Substitutions in an antibody Fv against ribosome-binding factor A

This site on ribosome-binding factor A, from an unclassified Candidatus Omnitrophota bacterium, poses a problem of polar recognition. Its helices, strands and loops mix acids, bases and amides with scattered hydrophobic side chains, and a binder must compensate for the water it strips from them.

Target: MSLRMQKVNSELRRQLMEIIQQEVDDPNVGVLSITRVDTTNDLREAKVYFSLLDETQIARVQNILDKMNKFLRVSLGKRTHLKILPELRFIPDDTIRYSVDIYTRIEEIKKEEETRNNEHQENHQEDKQQ

Starting Fv: VH: EVQLVQSGAEVKKPGESLKISCKGSGYRFTQYWIGWVRQMPGKGLEWMGIILPDESITRYSPSFQGQVTISADKSITTAYLQWSSLKASDTAMYYCARTSGSYYDPFGHWGQGTLVTVSS VL: DIVMTQTPLSSPVTLGQPASISCRSSQSLLDFDGDTFLYWLQQRPGQPPRLLIYEASNRASGVPDRFSGSGAGTDFTLKISRVEAEDVGVYYCMQGLQLPFTFGGGTKVEIK

The predicted pose of the binder on its target:
């Protein structure tokens, strides 16, 4: 991916996040994040990946974003200088959910190892006192 | 015109595998969620799960998680519902439905249904 | 899971008379932007479900104006102003607010 496209994707993500924060205020959803934007080189389409803390709200948020699609696209056009404004496709970010699950599992394993190591060191020190 | 066409009726024995299909046409298949609904004989409707074909993102209802596999082949615009080992209690009518997508049009398009009969 | 409760289970109706079907959800189906994620489906004998009403009160394309939906929050009603022979079938409410989507138990409309 070219540096130009990296800058386009990063700017679209930032602008979309700002627009959504202004327009979507739902305490039941929790934190809604735009995690990644993948725009085609011809700027005709952009995949907009989102994540939520509460997975039960995925369908609701998907529907909200899809209903707001034209509004979000128009608002994006007012905030950017792109000559072609891409069509937006909102997609749940399963790669982030998967990565978080794996990271959480790894951290749990690390904590278990640290606890065993600490217990071993403590037991070793106690044995020396005796 | 939006159409969802399902595979034909199946008669199976307990323990056999089965994969039924739902072919979408008349719209951009990858841009809409497709779901599967079970209707046991003489009973109501139950959502089993949904899939977004573009990236094969699936979400299962808890009572069906691990019981079935939902998948899609976007090259032939087809969604699938699959069992590795059928039970007599899987005897039901199964519907696919387009649920949501890039344009908001929830639950407006349904397949004709696939009757699955599982008996010894 | 959001529990959807329909009453009555069966509604035998004289041809040309009104029918009314109630649906209650275990929690509010109202979203923060004012949309209500309540849907009514019709299933005629031997047919797949058909969308009648979306977002509590909007008729889907091709649905006759004798069908109307109302309600907000947790209490919803489907009304058929004058039942016709083609209206025989089972009617389901469904919530599309959160996964898993859930249906009411169904109401069978019959001609007396």
């Amino acid at each position: 991916m070219s540096l130009r496209m990296q800058k386009v994707n990063s700017e679209l993500r930032r602008q979309l996040m700002e627009i959504i924060q202004q327009e979507v205020d739902d305490p039941n959803v929790g934190v809604l994040s735009i995690t990644r934007v993948d725009t085609t080189n011809d700027l005709r389409e952009a995949k907009v990946y989102f994540s939520l803390l509460d997975e039960t709200q995925i369908a609701r948020v998907q529907n909200i974003l899809d209903k707001m699609n034209k509004f979000l696209r128009v608002s994006l056009g007012k905030r950017t200088h792109l000559k072609i404004l891409p069509e937006l496709r909102f997609i749940p970010d399963d790669t982030i959910r998967y990565s978080v699950d794996i990271y959480t599992r790894i951290e749990e394993i690390k904590k278990e190892e640290e606890t065993r190591n600490n217990e071993h060191q403590e037991n070793h020190q106690e044995d020396k006192q005796q | 015109e939006v159409q969802l066409v399902q595979s034909g009726a199946e008669v199976k024995k307990p323990g056999e595998s089965l994969k039924i299909s739902c072919k979408g046409s008349g719209y951009r298949f990858t841009q809409y969620w497709i779901g599967w609904v079970r209707q046991m004989p003489g009973k109501g409707l139950e959502w089993m799960g949904i899939i977004l074909p573009d990236e094969s993102i699936t979400r299962y209802s808890p009572s069906f998680q691990g019981q079935v596999t939902i998948s899609a082949d976007k090259s032939i615009t087809t969604a699938y519902l699959q069992w590795s080992s059928l039970k007599a209690s899987d005897t039901a009518m199964y519907y696919c439905a387009r649920t949501s997508g890039s344009y908001y049009d929830p639950f407006g398009h349904w397949g004709q249904g696939t009757l699955v009969t599982v008996s010894s | 899971d959001i529990v959807m409760t329909q009453t009555p289970l069966s509604s035998p109706v004289t041809l040309g008379q009104p029918a009314s079907i109630s649906c209650r959800s275990s929690q509010s189906l109202l979203d923060f932007d004012g949309d209500t994620f309540l849907y009514w489906l019709q299933q005629r004998p031997g047919q797949p479900p058909r969308l009648l009403i979306y977002e509590a009160s909007n008729r889907a394309s091709g649905v006759p104006d004798r069908f109307s939906g109302s309600g907000a929050g947790t209490d919803f009603t489907l009304k058929i102003s004058r039942v016709e022979a083609e209206d025989v079938g089972v009617y389901y409410c469904m919530q599309g607010l959160q996964l898993p989507f859930t249906f009411g138990g169904g109401t069978k409309v019959e001609i007396k």

All structures were modelled, and each change's effect on binding was computed rather than measured. H: and L: mark the heavy and light chains, target residues carry no prefix, and numbering is sequential along each chain.

Variant 1. H:p.Glu55Asp/L:p.Phe32Tyr altered two loops of the starting design. In CDR-H2, H:Glu55 formed a salt bridge with Lys47 and a hydrogen bond with Tyr49; in CDR-L1, L:Phe32 lay against Val24, Asp26 and Ile64. The variant was predicted to bind more weakly. It gave no reliable pose, and the effects of the shorter acid and the added hydroxyl could not be separated.

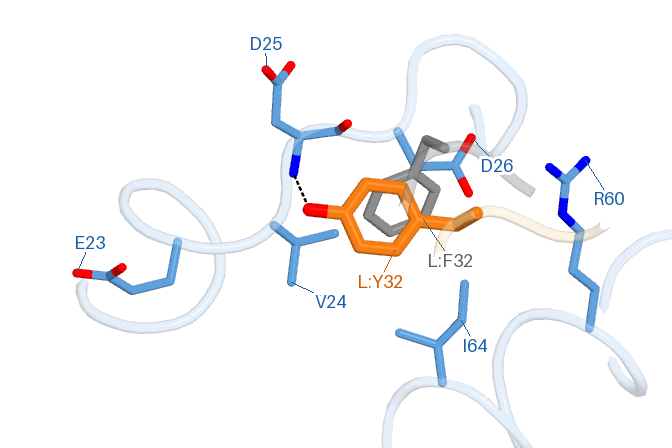
L:p.Phe32Tyr, with the old side chain gray, the new one orange, and target residues including Val24, Asp26 and Ile64 blue. Each close-up shows one of several predicted models, with close polar atoms joined by dashes; a bond that most other predictions lack is treated as absent in the text.

Variant 2. H:p.Glu55Ala, again on the starting design, removed the carboxylate that engaged Lys47 and Tyr49. This was computed to be unfavorable. The pose was uncertain, but a methyl group can supply neither polar interaction, which probably explained the loss.

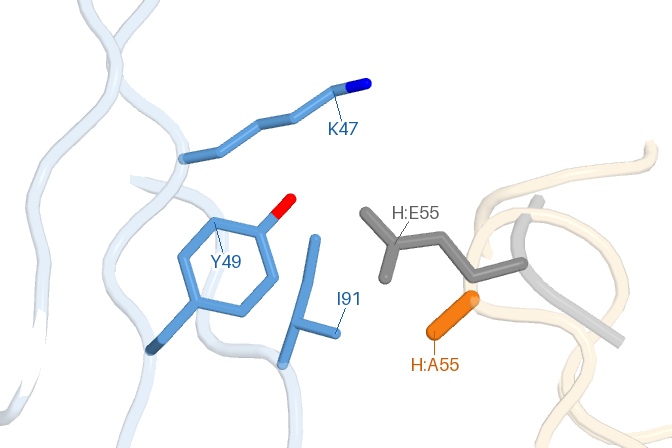
H:p.Glu55Ala beside Lys47, Tyr49 and Ile91.

Variant 3. L:p.Phe32Val/L:p.Asp35Glu removed the ring beside Ile64 and lengthened a CDR-L1 acid paired with Lys67. By the model, it was less likely to bind than the start. Without a dependable structure, neither reduced packing nor a displaced charge could be established as the cause.

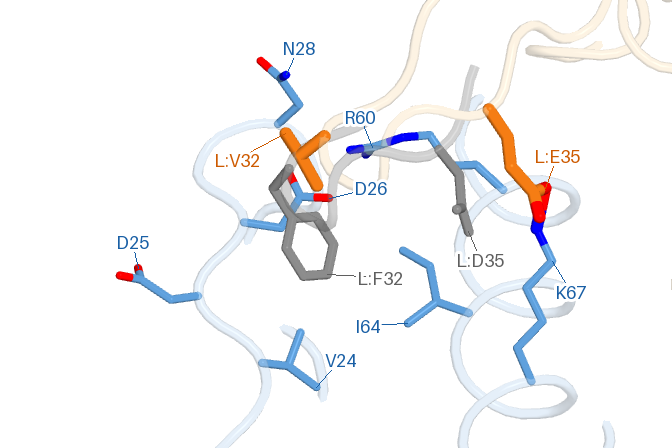
L:p.Phe32Val/L:p.Asp35Glu with Asp26, Ile64 and Lys67.

Variant 4. H:p.Glu55Met/H:p.Ile57Lys replaced the acid facing Lys47 and a nearby isoleucine resting on Pro92 and Asp94. The pair was predicted to be severely damaging, leaving the start as the best design so far. No trustworthy pose emerged, though making CDR-H2 more positive near Lys47 and Arg89 plausibly spoiled the charge match.

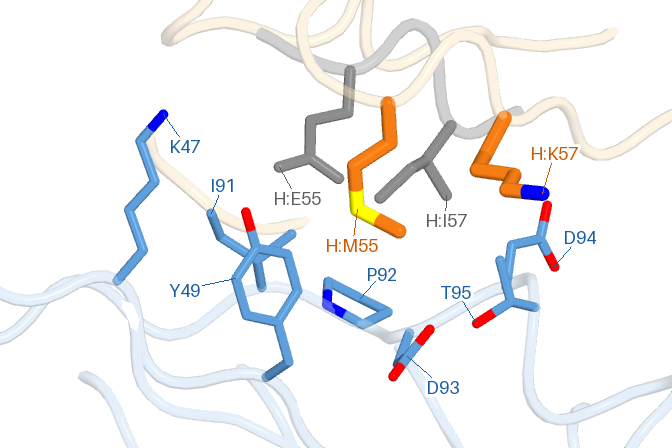
H:p.Glu55Met/H:p.Ile57Lys with Lys47, Tyr49, Pro92 and Asp94.

Variant 5. L:p.Leu97Ile changed the branching of a CDR-L3 side chain that leaned on Arg60. It was predicted to be beneficial and was carried forward. L:Ile97 kept that packing and made a backbone-to-backbone hydrogen bond with Arg60, while L:Leu99 gained packing against Thr56. L:Asp31 lost its salt bridge to Arg60 but escaped the like charge of Asp26. Branching nearer the backbone may have helped seat the loop.

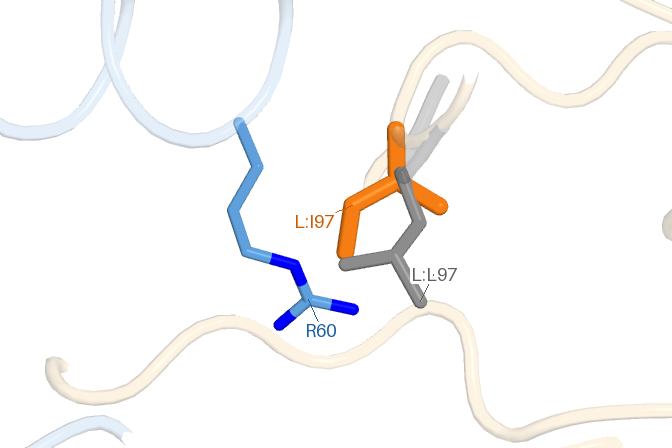
L:p.Leu97Ile next to Arg60.

Variant 6. L:p.Phe32Ser/L:p.Leu99Phe replaced the ring touching Asp26 and Ile64, and the CDR-L3 leucine touching Thr56 and Ile58. Predicted to bind more tightly, this became the best design so far. L:Ser32 made a backbone hydrogen bond to Asp26, and L:Phe99 retained the leucine's packing partners and backbone bond to Thr56. A small polar residue may have suited the acidic loop, and a broad ring the Ile58 patch, but this variant could not divide the credit.

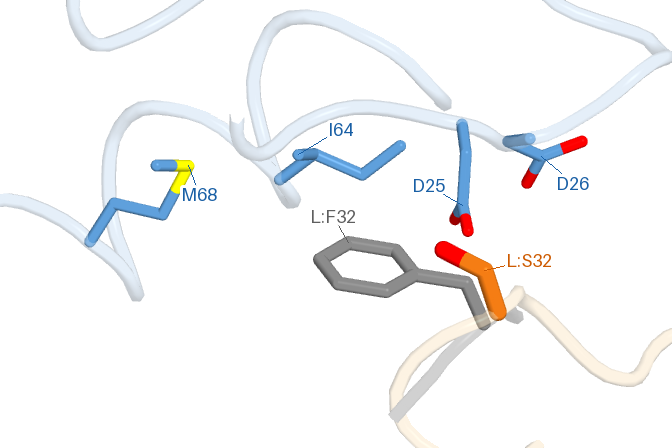
L:p.Phe32Ser near Asp25, Asp26 and Ile64.

Variant 7. L:p.Phe37Ser/L:p.Ile97Trp shrank the CDR-L1 residue covering Asn63 and enlarged the one against Arg60. The combination was predicted to be deleterious. L:Ser37 only grazed Arg60, L:Trp97 reached Asn28 as well as Arg60, and L:Phe99 lost Ile58. Uncovering Asn63 or crowding CDR-L3 may have outweighed the contacts that the heavy chain gained.

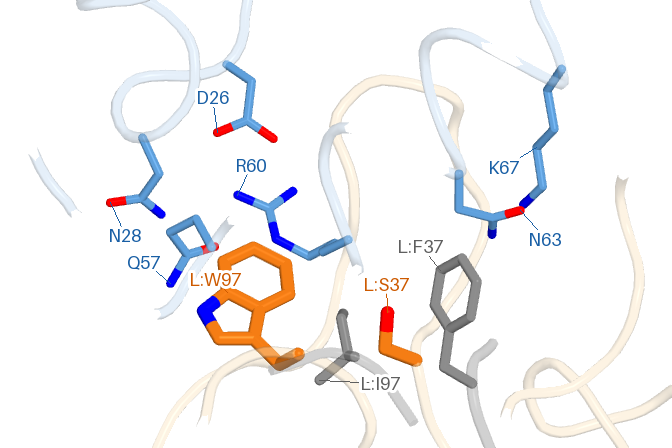
L:p.Phe37Ser/L:p.Ile97Trp with Asn28, Arg60 and Asn63.

Variant 8. L:p.Ser32Phe/L:p.Ile97Leu restored the starting residues where serine contacted Asp26 and isoleucine contacted Arg60. The result was computed to be unfavorable. L:Phe32 regained Ile64 but lacked the hydrogen bond to Asp26, a possible cost. L:Leu97 made the same backbone bond as isoleucine, so that bond did not distinguish the isomers.

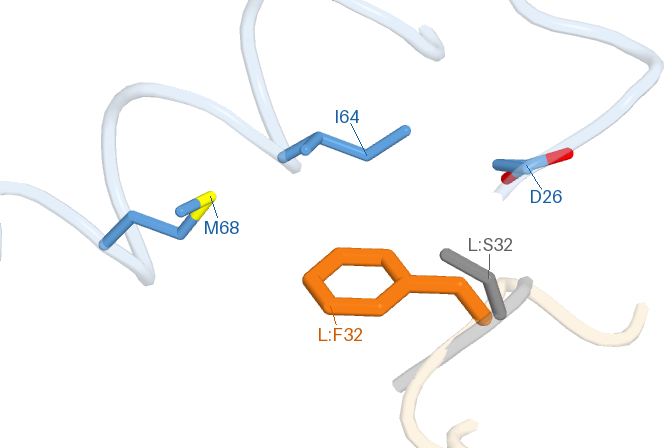
L:p.Ser32Phe beside Asp26, Ile64 and Met68.

Variant 9. H:p.Tyr104Gln/L:p.Phe101Leu removed a CDR-H3 ring lying on Lys67 and a CDR-L3 ring lying on Ala59. The variant was predicted to bind far more weakly. Neither replacement held a lasting contact with the target; H:Ile57 also left Pro92, and L:Ser32 lost its backbone bond to Asp26. Such scattered losses suggested a shift across the interface, which either substitution could have caused.

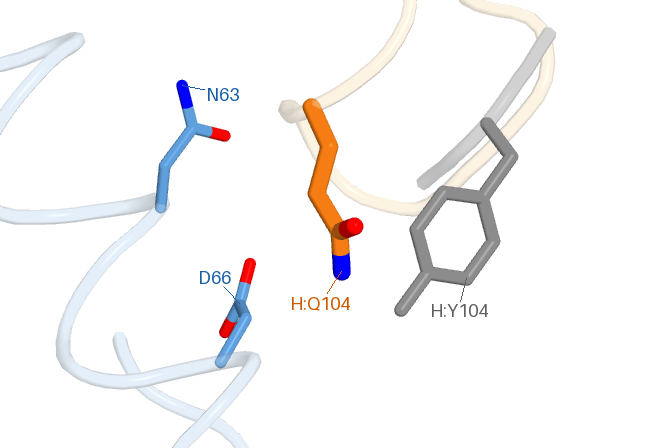
H:p.Tyr104Gln near Asn63 and Asp66, with the old binder superimposed on the new pose.

Variant 10. L:p.Phe99Gly deleted the side chain packed against Thr56 and Ile58. This was predicted to be damaging. The backbone bond to Thr56 survived, but the packing disappeared and contacts shifted in both chains. The position apparently needed side-chain bulk, and glycine may also have loosened the loop.

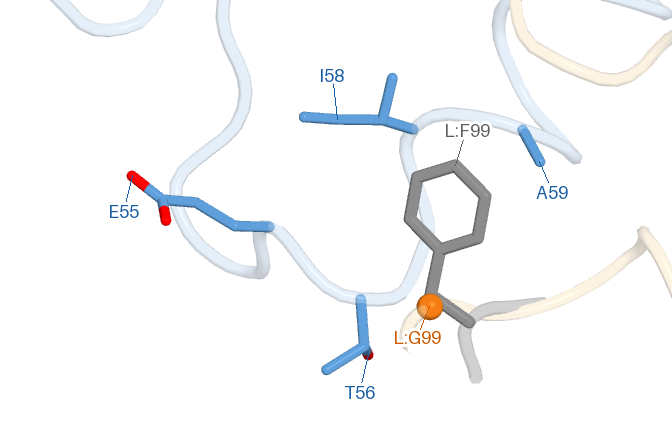
L:p.Phe99Gly with Thr56, Ile58 and Ala59.

Variant 11. H:p.Tyr104Arg/L:p.Phe37Tyr changed the rings contacting Lys67 and Asn63, respectively. By the model, it was more likely to bind than variant 6, and both substitutions were kept. H:Arg104 found no steady partner, L:Tyr37 still covered Asn63, and L:Asp33 gained a salt bridge to Lys67. Removing the heavy-chain ring may have freed that lysine for CDR-L1, although neither substitution was tested alone.

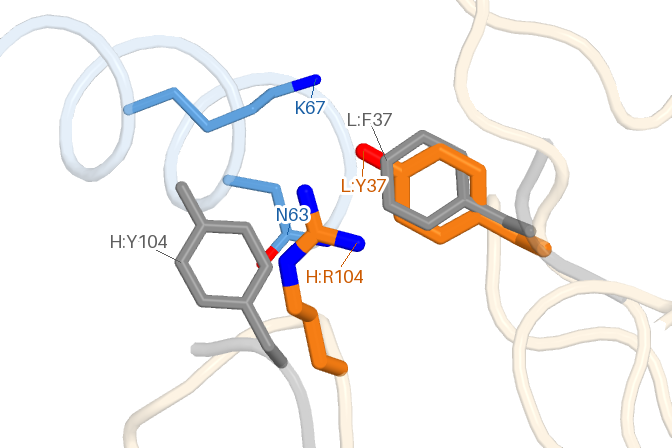
H:p.Tyr104Arg/L:p.Phe37Tyr with Asn63 and Lys67.

Variant 12. L:p.Phe99Leu put leucine back where phenylalanine touched Ile58 and bonded to the Thr56 backbone. The design was predicted to bind more weakly. Leucine kept the bond but packed against Thr56 instead of Ile58, and L:Ser32 lost its backbone bond to Asp26. This single change suggested that the ring contributed in its own right, perhaps through its larger surface.

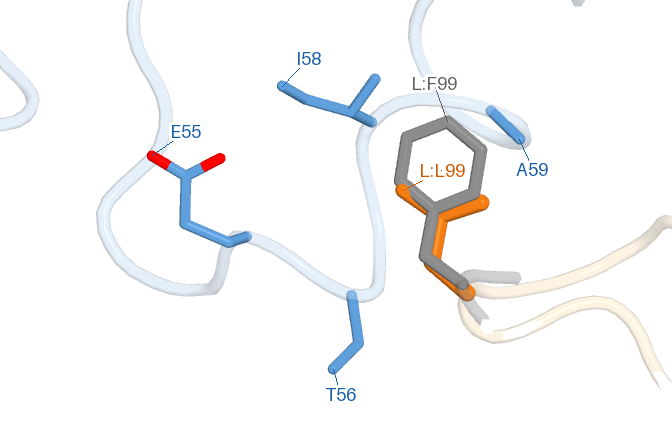
L:p.Phe99Leu beside Thr56 and Ile58.

Variant 13. L:p.Ile97Leu reverted only the residue packed against and hydrogen-bonded to Arg60. It was predicted to be deleterious. Leucine made both contacts too, so they did not explain the preference. An indirect effect on CDR-L1 was possible, since L:Asp31 lost a salt bridge to Lys67 and L:Ser32 its backbone bond to Asp26.

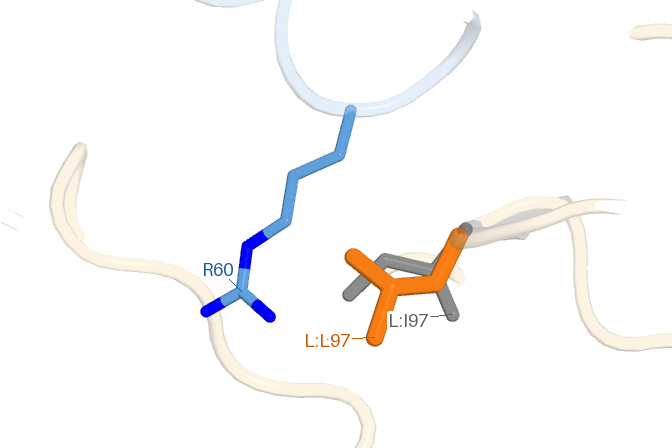
L:p.Ile97Leu next to Arg60.

Variant 14. H:p.Tyr103Leu replaced a CDR-H3 tyrosine that only brushed Asn63. It was predicted to be advantageous relative to variant 11 and was retained. H:Leu103 settled against Ala59 and Gln62, and neighboring H:Ser102 gained a hydrogen bond to Gln62. The compact aliphatic side chain probably fitted this helix face better than the long, flat phenol.

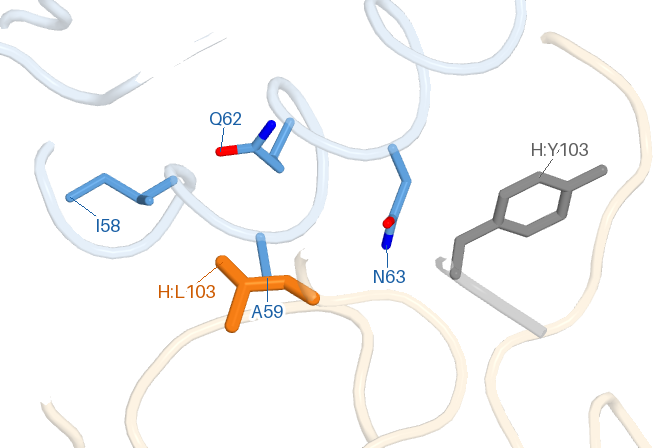
H:p.Tyr103Leu with Ala59, Gln62 and Asn63, the old binder overlaid on the new pose.

Variant 15. H:p.Ile57Arg introduced a charge where isoleucine rested on Pro92 and Asp94. It was computed to be unfavorable. Arginine formed salt bridges with Asp93 and Asp94 and a hydrogen bond to the Pro92 backbone, but also approached Arg36. Repulsion, desolvation and lost nonpolar packing may have cost more than these bonds returned.

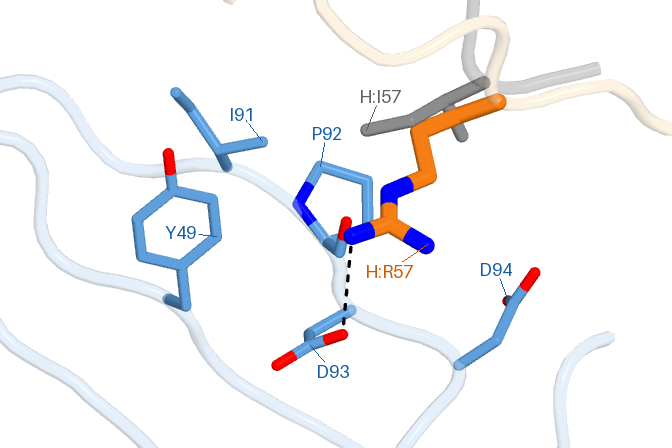
H:p.Ile57Arg near Pro92, Asp93 and Asp94.

The best design overall was variant 14, which by the model was far more likely to bind than the start. It carried H:p.Tyr103Leu/H:p.Tyr104Arg and L:p.Phe32Ser/L:p.Phe37Tyr/L:p.Leu97Ile/L:p.Leu99Phe.

Final Fv: VH: EVQLVQSGAEVKKPGESLKISCKGSGYRFTQYWIGWVRQMPGKGLEWMGIILPDESITRYSPSFQGQVTISADKSITTAYLQWSSLKASDTAMYYCARTSGSLRDPFGHWGQGTLVTVSS VL: DIVMTQTPLSSPVTLGQPASISCRSSQSLLDSDGDTYLYWLQQRPGQPPRLLIYEASNRASGVPDRFSGSGAGTDFTLKISRVEAEDVGVYYCMQGIQFPFTFGGGTKVEIK

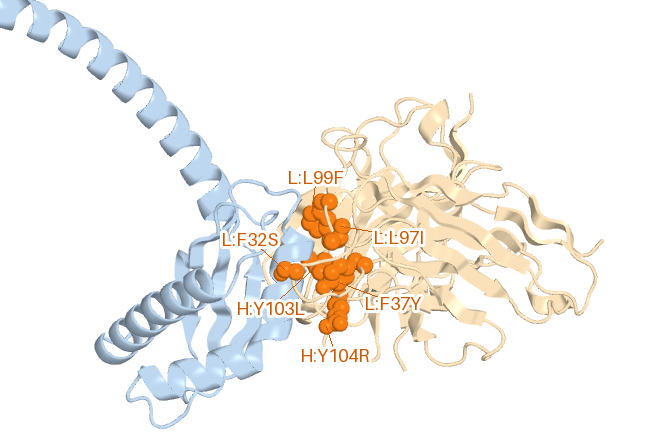
The final complex, with the target pale blue, the binder pale orange, and side chains that differ from the start as orange spheres.

The predictions favored a binder that met this target's basic patches with acids: H:Asp54 and H:Glu55 at the strands bearing Lys47 and Arg89, and L:Asp31, L:Asp33 and L:Asp35 around Lys67. Elsewhere they favored well-fitted nonpolar side chains, with single substitutions supporting H:Ile57 on Pro92, H:Leu103 on Ala59 and Gln62, L:Ile97 on Arg60, and L:Phe99 on Thr56 and Ile58. Support for a small polar L:Ser32 by Asp26, aromatic L:Tyr37 on Asn63 and L:Phe101 on Ala59, and H:Arg104, which finally made a backbone hydrogen bond to Asn63, came only from paired substitutions. The predictions argued against removing the acid of H:Glu55, shrinking L:Phe99, or trading the packing of H:Ile57 for a positive charge, even one that formed new salt bridges.